# Reading the interface between a nanobody and an LprI family protein

A tyrosine sits on a helix of the target, just beyond a short polar loop, where two of the starting nanobody's binding loops meet it. The target is a lysozyme inhibitor LprI family protein from an unclassified Erwinia, and the binder is a 112-residue VHH.

Target sequence: MKLSFTLLATIGMFFSCNSLASDLNITENSEVLDCISKYGEENAECFSNLNEKTERKLILSFDSKLTQISNFDYEKWWMGSQEQKEDMISSFKKNQNEWKIYRNDYCQIASTAAENTHSYAGSMLSCIINMNKKRIDEINMINP

Starting binder: EVQLVESGGGLVQAGGSLRLSCVASGIILSIPLLAWYRQPPGNERDWVATIEIGSTNYADSVKGRFTVSRDNAKNTLYLQMNSLEPEDTATYYCWDLINNIWGQGTLVTVSS

Here is the predicted structure of the unmutated complex.
Amino acid sequence: MKLSFTLLATIGMFFSCNSLASDLNITENSEVLDCISKYGEENAECFSNLNEKTERKLILSFDSKLTQISNFDYEKWWMGSQEQKEDMISSFKKNQNEWKIYRNDYCQIASTAAENTHSYAGSMLSCIINMNKKRIDEINMINP
Amino acid sequence: EVQLVESGGGLVQAGGSLRLSCVASGIILSIPLLAWYRQPPGNERDWVATIEIGSTNYADSVKGRFTVSRDNAKNTLYLQMNSLEPEDTATYYCWDLINNIWGQGTLVTVSS
Repeated sequence: MKLSFTLLATIGMFFSCNSLASDLNITENSEVLDCISKYGEENAECFSNLNEKTERKLILSFDSKLTQISNFDYEKWWMGSQEQKEDMISSFKKNQNEWKIYRNDYCQIASTAAENTHSYAGSMLSCIINMNKKRIDEINMINP
Repeated sequence: EVQLVESGGGLVQAGGSLRLSCVASGIILSIPLLAWYRQPPGNERDWVATIEIGSTNYADSVKGRFTVSRDNAKNTLYLQMNSLEPEDTATYYCWDLINNIWGQGTLVTVSS
């Protein structure tokens, strides 16, 4: 009885599945899976509540950062000017709008395999939530 | 911003037909996931139909009677309702999942 083959296959499969799946799948989200397990893939209320929650967090993060920039004394920059600060504010607003378009397009690409299935709504919402979380981190890294 | 406006509701006799419209405005190059939901008086919203890029899906209670379609040139989602029953009485909403936007709804009343 060759114990080494059975043990190696079990250990390898267990570690590989857990690590790779959680890190690489933008279209999977545990909160969305919980909605689906409780209410089915066609439930609007649970999905709408999750979408509102993630979008609200993104909006708050953007507005908080915009306020921080607006209140920043630009004279603390080496060669700072009022115009440079105003350009930063307007560029940040434009960037956020362009990013939302990018996110929606990205999530449509990532959800291609789920097209024409009952899983499409969950795939799209999972991607949107995960992308919003990453964007909040990016916004927090901007410092005037 | 995306805005959705439903229209076409009204009073109709059982066995009759209605066509609902949902007109989208704002940034509308593509809305890949649109759905119809309905809320019967005193109840929660129920799923009716979904239109995706290449397919449509229907709740069992409306299959064969309701047809969803879209006209991308007009940014309009349609719900054709045939063989209406009193149980179809509800406020009908369209929903954009991606932007999480609901229309205001259009009331359909089916009398016996």

That tyrosine is target Y120. Residues are numbered sequentially along each chain, without an antibody numbering scheme. All structures and binding changes here are computational predictions, not observations. Each design is made from, and compared with, the parent sequence, meaning the best binder so far. Substitutions are always in the binder.

## CDR3 and CDR2 against the helices and loop

Problem. Binder N100, in CDR3, hydrogen-bonds to the backbone and side chain of target S48 and rests against target N51. If we introduce N100→G, should we expect the binder to improve?

Solution. No, expect a decline, so the parent sequence stays. The model cannot place this design with confidence. Glycine has no side-chain amide, and losing those bonds to the target helix is a plausible cause.

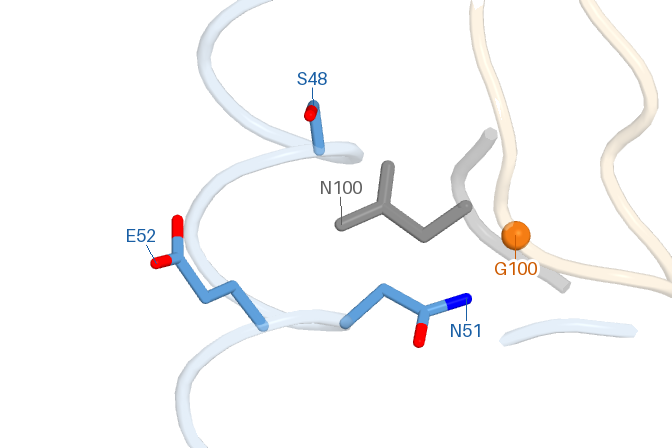
N100→G laid onto the parent's pose near target S48, N51 and E52, with the old side chain gray, the new residue orange and target residues blue. Here and below, any dashes link polar atoms that lie close in one sampled model; a bond that most other predictions lack is treated as absent in the text.

Problem. Binder E52, in CDR2, hydrogen-bonds to the backbone of target N116 and lies against target Y120. Would E52→V make the binder better?

Solution. Probably not; predicted binding looks unchanged, and the substitution is not kept. Valine still meets target Y120 but cannot form the hydrogen bond, and binder S55 loses its packing against target N116. Glutamate's bond apparently brings little net benefit.

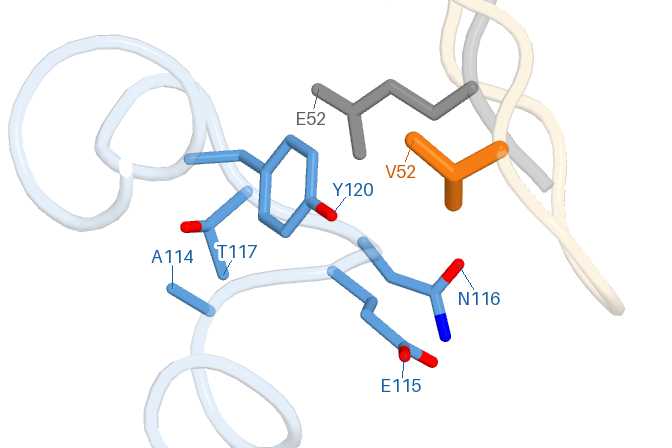
E52→V beside target E115, N116, T117 and Y120.

Problem. Binder L97, in CDR3, touches target A121 and bonds through its own backbone to target N51. Is it true that L97→Y would leave binding unaffected?

Solution. No, binding is predicted to drop, and leucine stays. The new contacts are uncertain, but a rigid aromatic ring may be too large for the space leucine occupies.

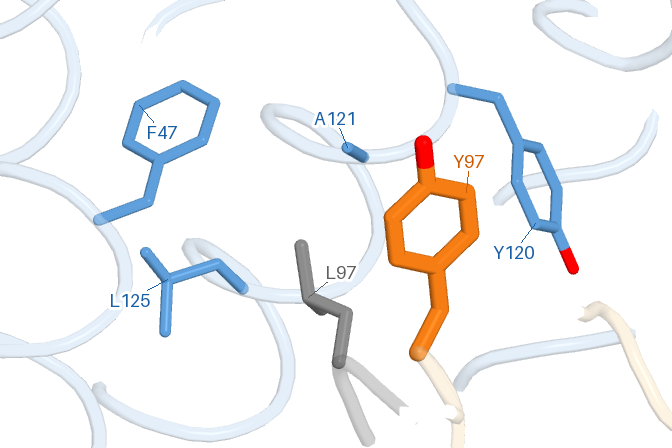
L97→Y among target F47, Y120, A121 and L125.

Problem. Binder N99, also in CDR3, has no lasting contact with the target. Does N99→H strengthen or weaken the complex?

Solution. It weakens the modelled complex and is dropped. No reliable pose emerges, and the contacts do not explain the loss. Asparagine may help shape the loop that presents its neighbours.

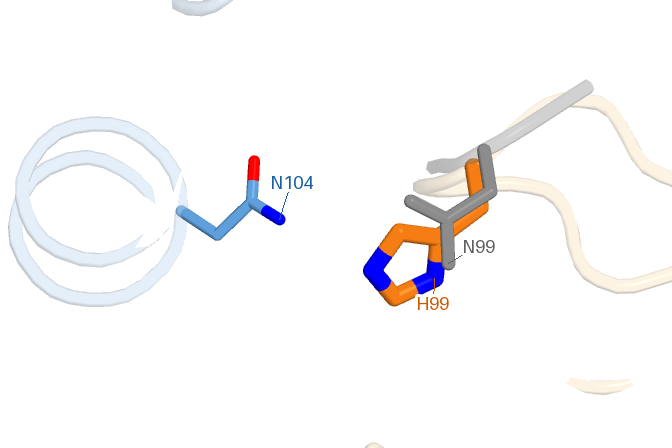
N99→H laid onto the parent's pose near target N104.

Problem. Binder E52 still reaches target Y120 and the backbone of target N116. If we introduce E52→S, should we expect an improvement?

Solution. No, expect no meaningful change; the parent sequence stands. Serine keeps the Y120 contact and bonds to the backbone of target E115. Binder I53 now touches E115 too, and binder Y37 gains a bond to the backbone of target A44, while binder S55 loses one to target N116. The gains and losses seem to cancel.

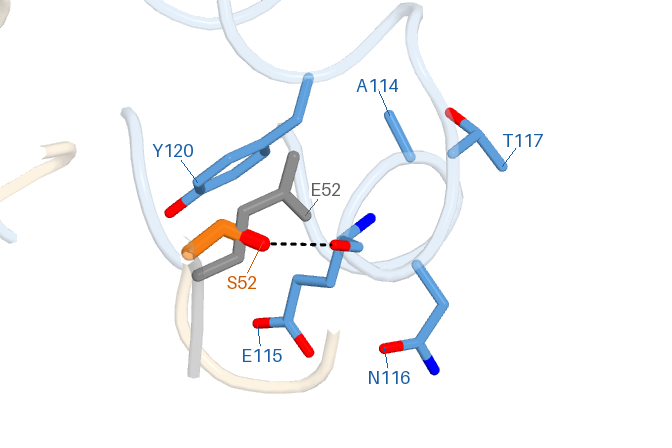
E52→S beside target E115, N116, T117 and Y120.

## The three CDRs around target Y120 and M124

Problem. Binder P32, in CDR1, leans on target Q108, while binder I53, in CDR2, has no steady partner. Would P32→Y + I53→P make the binder better?

Solution. Probably, yes: predicted binding improves, and this design becomes the parent sequence. Y32 spreads across target N104, Q108 and M124 and hydrogen-bonds to target D105, whereas P53 only grazes target Q108 and Y120. A broad ring tipped with a hydroxyl plausibly suits this partly polar helical surface, but the substitutions arrive together, so neither can take the credit alone.

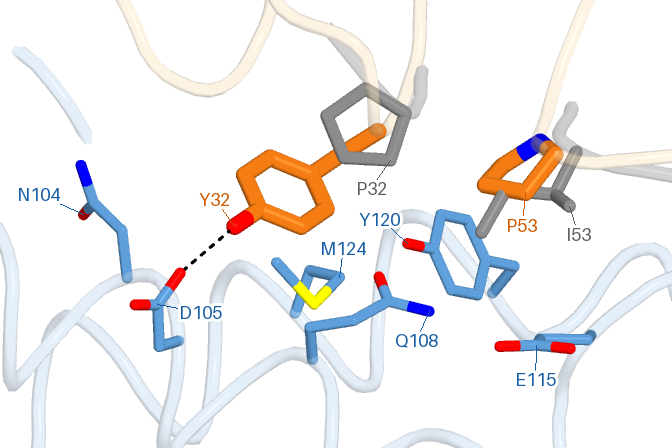
P32→Y + I53→P with target N104, D105, Q108, E115, Y120 and M124.

Problem. Binder S55 touches and hydrogen-bonds to target N116, and binder I98 brushes target N104, M124 and I128. Is it true that S55→L + I98→L would leave binding unaffected?

Solution. No, computed binding falls sharply, and the pair is discarded. The model finds no dependable arrangement. Leucine removes the hydroxyl at position 55 and moves the side-chain branch at position 98, and either change could be responsible.

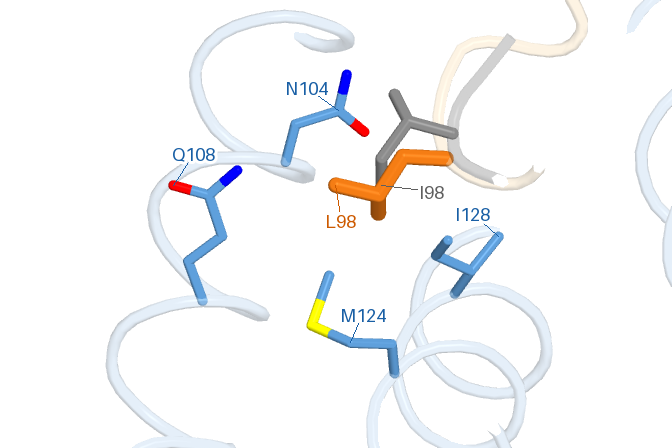
I98→L near target N104, Q108, M124 and I128.

Problem. Binder L33, in CDR1, sits against target Y120 and A121, while binder P53 lightly touches target Q108 and Y120. Does L33→K + P53→E strengthen or weaken the complex?

Solution. It greatly weakens the predicted complex, so the parent sequence stays. The pose is uncertain. Lysine may bring a charge onto a nonpolar patch, and glutamate may loosen CDR2 or repel target E115, but their effects cannot be separated.

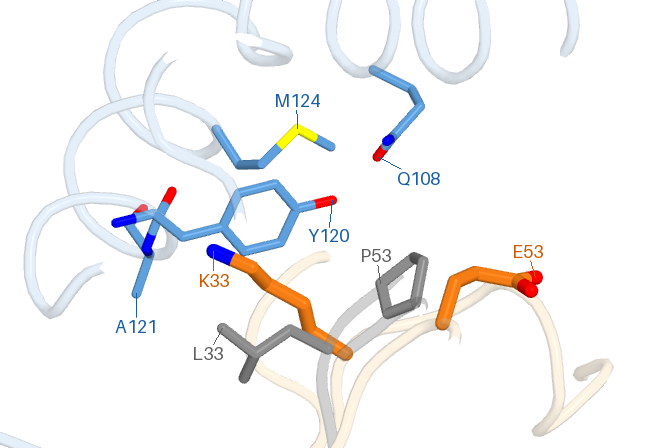
L33→K + P53→E laid onto the parent's pose near target Q108, Y120, A121 and M124.

Problem. In this parent sequence, binder E52 contacts target Y120 and the backbone of target N116, and binder N100 rests on target N51. If we introduce E52→F + N100→K, should we expect the binder to improve?

Solution. No, expect a steep decline; neither substitution is kept. No trustworthy contacts can be read from the model. Phenylalanine could crowd the target loop, or lysine could be too long for asparagine's place on the helix.

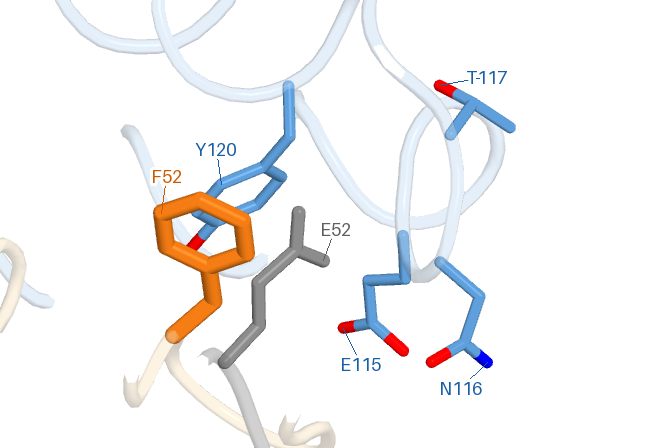
E52→F beside target E115, N116, T117 and Y120.

Problem. Binder L97 retains its backbone hydrogen bond to target N51. Would L97→F make the binder better?

Solution. Probably not; predicted binding looks far worse, and leucine stays. This design also lacks a reliable pose. Both tyrosine and phenylalanine fare badly here, which suggests that the trouble lies in the ring's bulk or shape and not in tyrosine's hydroxyl.

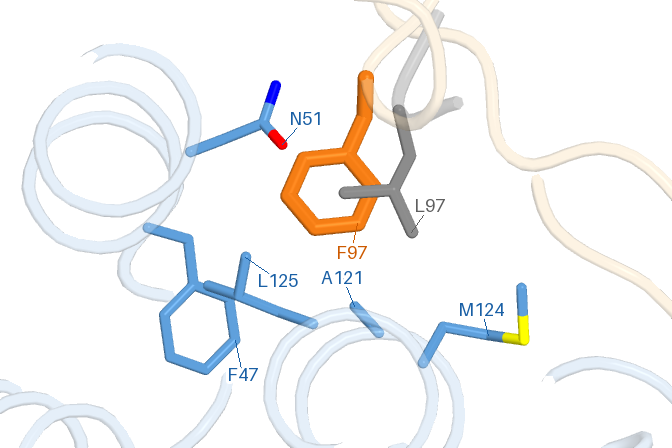
L97→F among target F47, N51, A121, M124 and L125.

## CDR2 and the target's loops

Problem. The glutamate at binder position 52 lies on target Y120 and bonds to the backbone of target N116. Is it true that E52→Q, which hardly alters its size, would leave binding unaffected?

Solution. No, predicted binding rises greatly, and this design becomes the parent sequence. Q52 keeps the Y120 contact and bonds to the backbones of target E115 and T117. Binder S55 trades its bond to target N116 for one to the E115 backbone, binder P53 settles against E115, and binder Y32 reaches Y120.

An amide can both donate and accept hydrogen bonds, whereas a carboxylate only accepts them. Removing the charge seems insufficient, since valine and serine do that without benefit. The likely advantage is a neutral side chain with the reach and chemistry to engage two backbone sites.

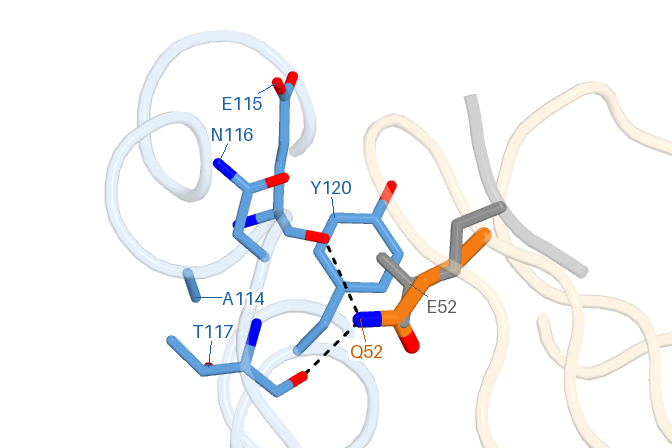
E52→Q beside target A114, E115, N116, T117 and Y120.

Problem. Binder T50, in CDR2, makes no consistent contact with the target. Does T50→H strengthen or weaken the complex?

Solution. It strengthens the modelled complex, and H50 joins the parent sequence. Histidine hydrogen-bonds to target E42, a loop residue already met by Y37 and W47 of the binder framework. The longer side chain probably spans a gap that threonine cannot, offering the carboxylate a donor.

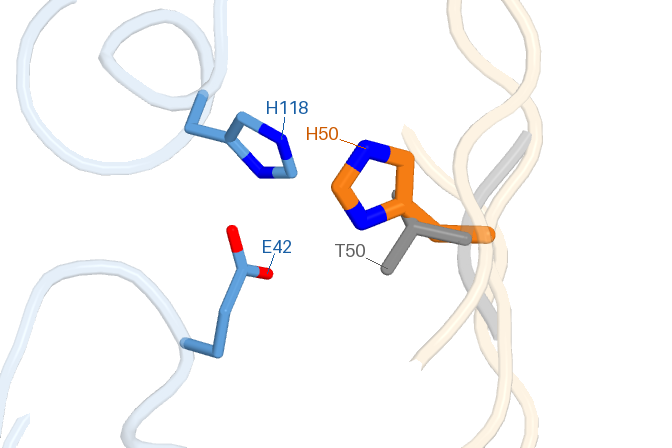
T50→H with target E42 and H118.

## Contacts across the binding face

Problem. Binder Y32 covers target N104, Q108, Y120 and M124 and bonds to target D105. If we introduce Y32→E, should we expect an improvement?

Solution. No, expect a large decline, so tyrosine stays. E32 only skims target Q108, and binder I98 loses target I128. New contacts from binder Y37 to the target N43 backbone and from binder S55 to target N116 do not compensate. The likely costs are the missing ring and a negative charge near target D105.

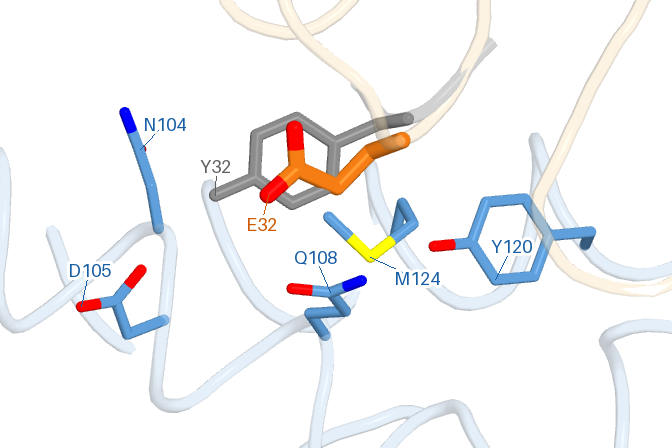
Y32→E with target N104, D105, Q108, Y120 and M124.

Problem. Binder Q52 bonds to the backbones of target E115 and T117 and lies against target Y120. With binder H50 now present, would Q52→E make the binder better?

Solution. Probably not; computed binding looks much worse, and glutamine is retained. Glutamate makes only glancing contact with target N116 and T117. Binder P53 leaves target Y120, and binder S55 loses its bond to the target E115 backbone. This reversal supports the idea that the amide organizes several neighbouring contacts.

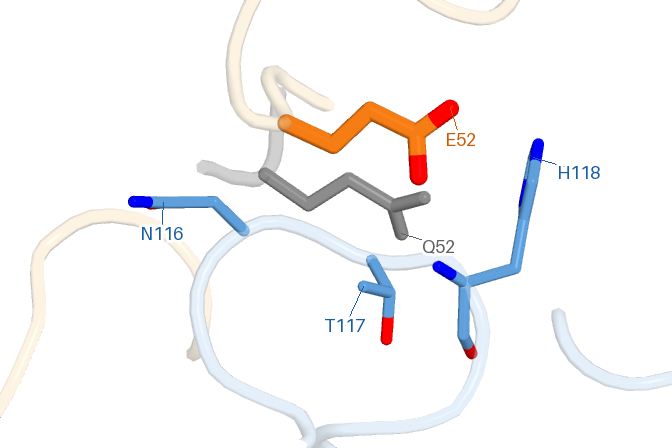
Q52→E, with the parent binder laid onto the new pose, near target N116, T117 and H118.

Problem. Binder P53 fits against target E115 and Y120, and binder N57 against target H118. Is it true that P53→I + N57→E would leave binding unaffected?

Solution. No, predicted binding drops steeply, and the parent sequence stands. I53 meets target Q108 instead, while E57 scarcely reaches target N116 and T117. Binder Q52 loses both bonds to the target backbone, and binder S55 shifts from target E115 to N116. CDR2 appears to slip, perhaps through losing proline's rigidity, gaining a negative charge, or both.

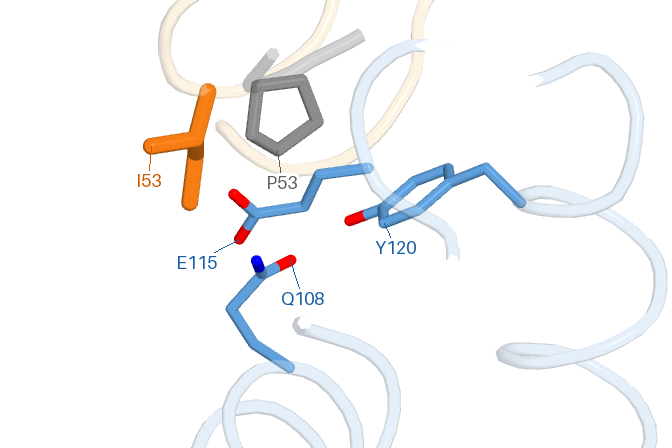
P53→I near target Q108, E115 and Y120.

Problem. Binder N100 nestles against target S48 and N51, bonding to both the backbone and side chain of S48. Does N100→S strengthen or weaken the complex?

Solution. It severely weakens the predicted complex and is not kept. Serine touches target N51 but makes neither bond to S48, and the more distant binder Y32 loses contact with target Q108 and M124. As with glycine, the residue is probably too short to replace the amide, and the binder may shift as a result.

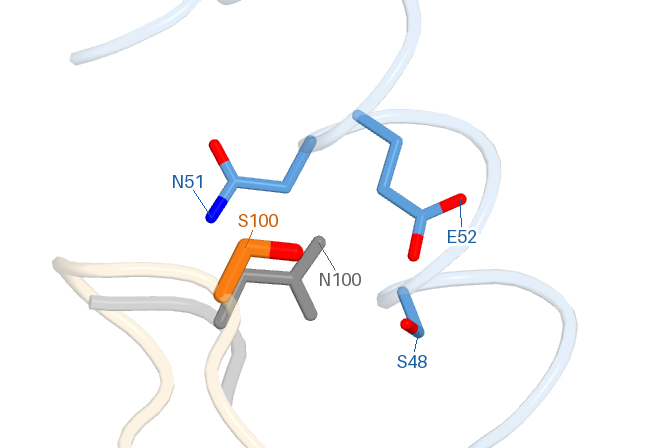
N100→S beside target S48, N51 and E52.

## The interface as a whole

The best design carries P32→Y + T50→H + E52→Q + I53→P. It is predicted to bind far better than the starting nanobody, and its interface is modelled with confidence.

Final binder: EVQLVESGGGLVQAGGSLRLSCVASGIILSIYLLAWYRQPPGNERDWVAHIQPGSTNYADSVKGRFTVSRDNAKNTLYLQMNSLEPEDTATYYCWDLINNIWGQGTLVTVSS

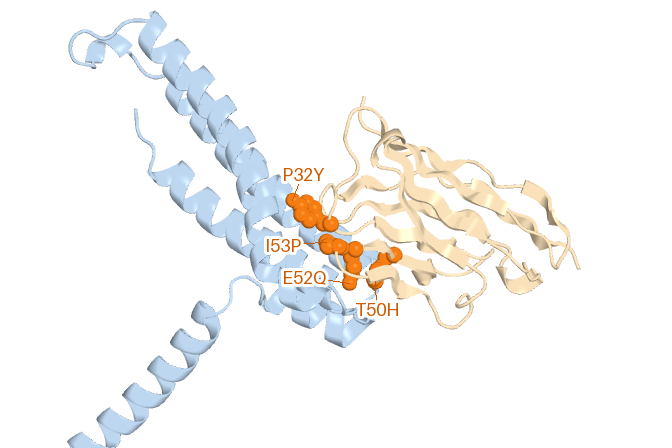
The final complex, with the target pale blue, the binder pale orange and the side chains that differ from the start as orange spheres.

Along target E115 to Y120, the predictions favor glutamine at binder position 52, bonding to the target backbone, accompanied by P53, S55 and N57. They favor histidine at binder position 50 as a partner for target E42, and tyrosine at position 32 to cover the helical surface and reach target D105. In CDR3, they prefer asparagine at position 100 for target S48 and leucine at position 97 beside target A121. Binder L33 and I98 and the framework aromatics add nonpolar contact, though none is tested alone.

The predictions disfavor glutamate at binder positions 32 and 52, aromatic rings at 97, histidine at 99 and shorter residues at 100. Charges at 33, 53, 57 and 100 are also suspect, but appear only in paired substitutions. Overall, the modelled site prefers closely fitting, largely uncharged side chains whose hydrogen-bond donors can reach its backbone and acidic groups.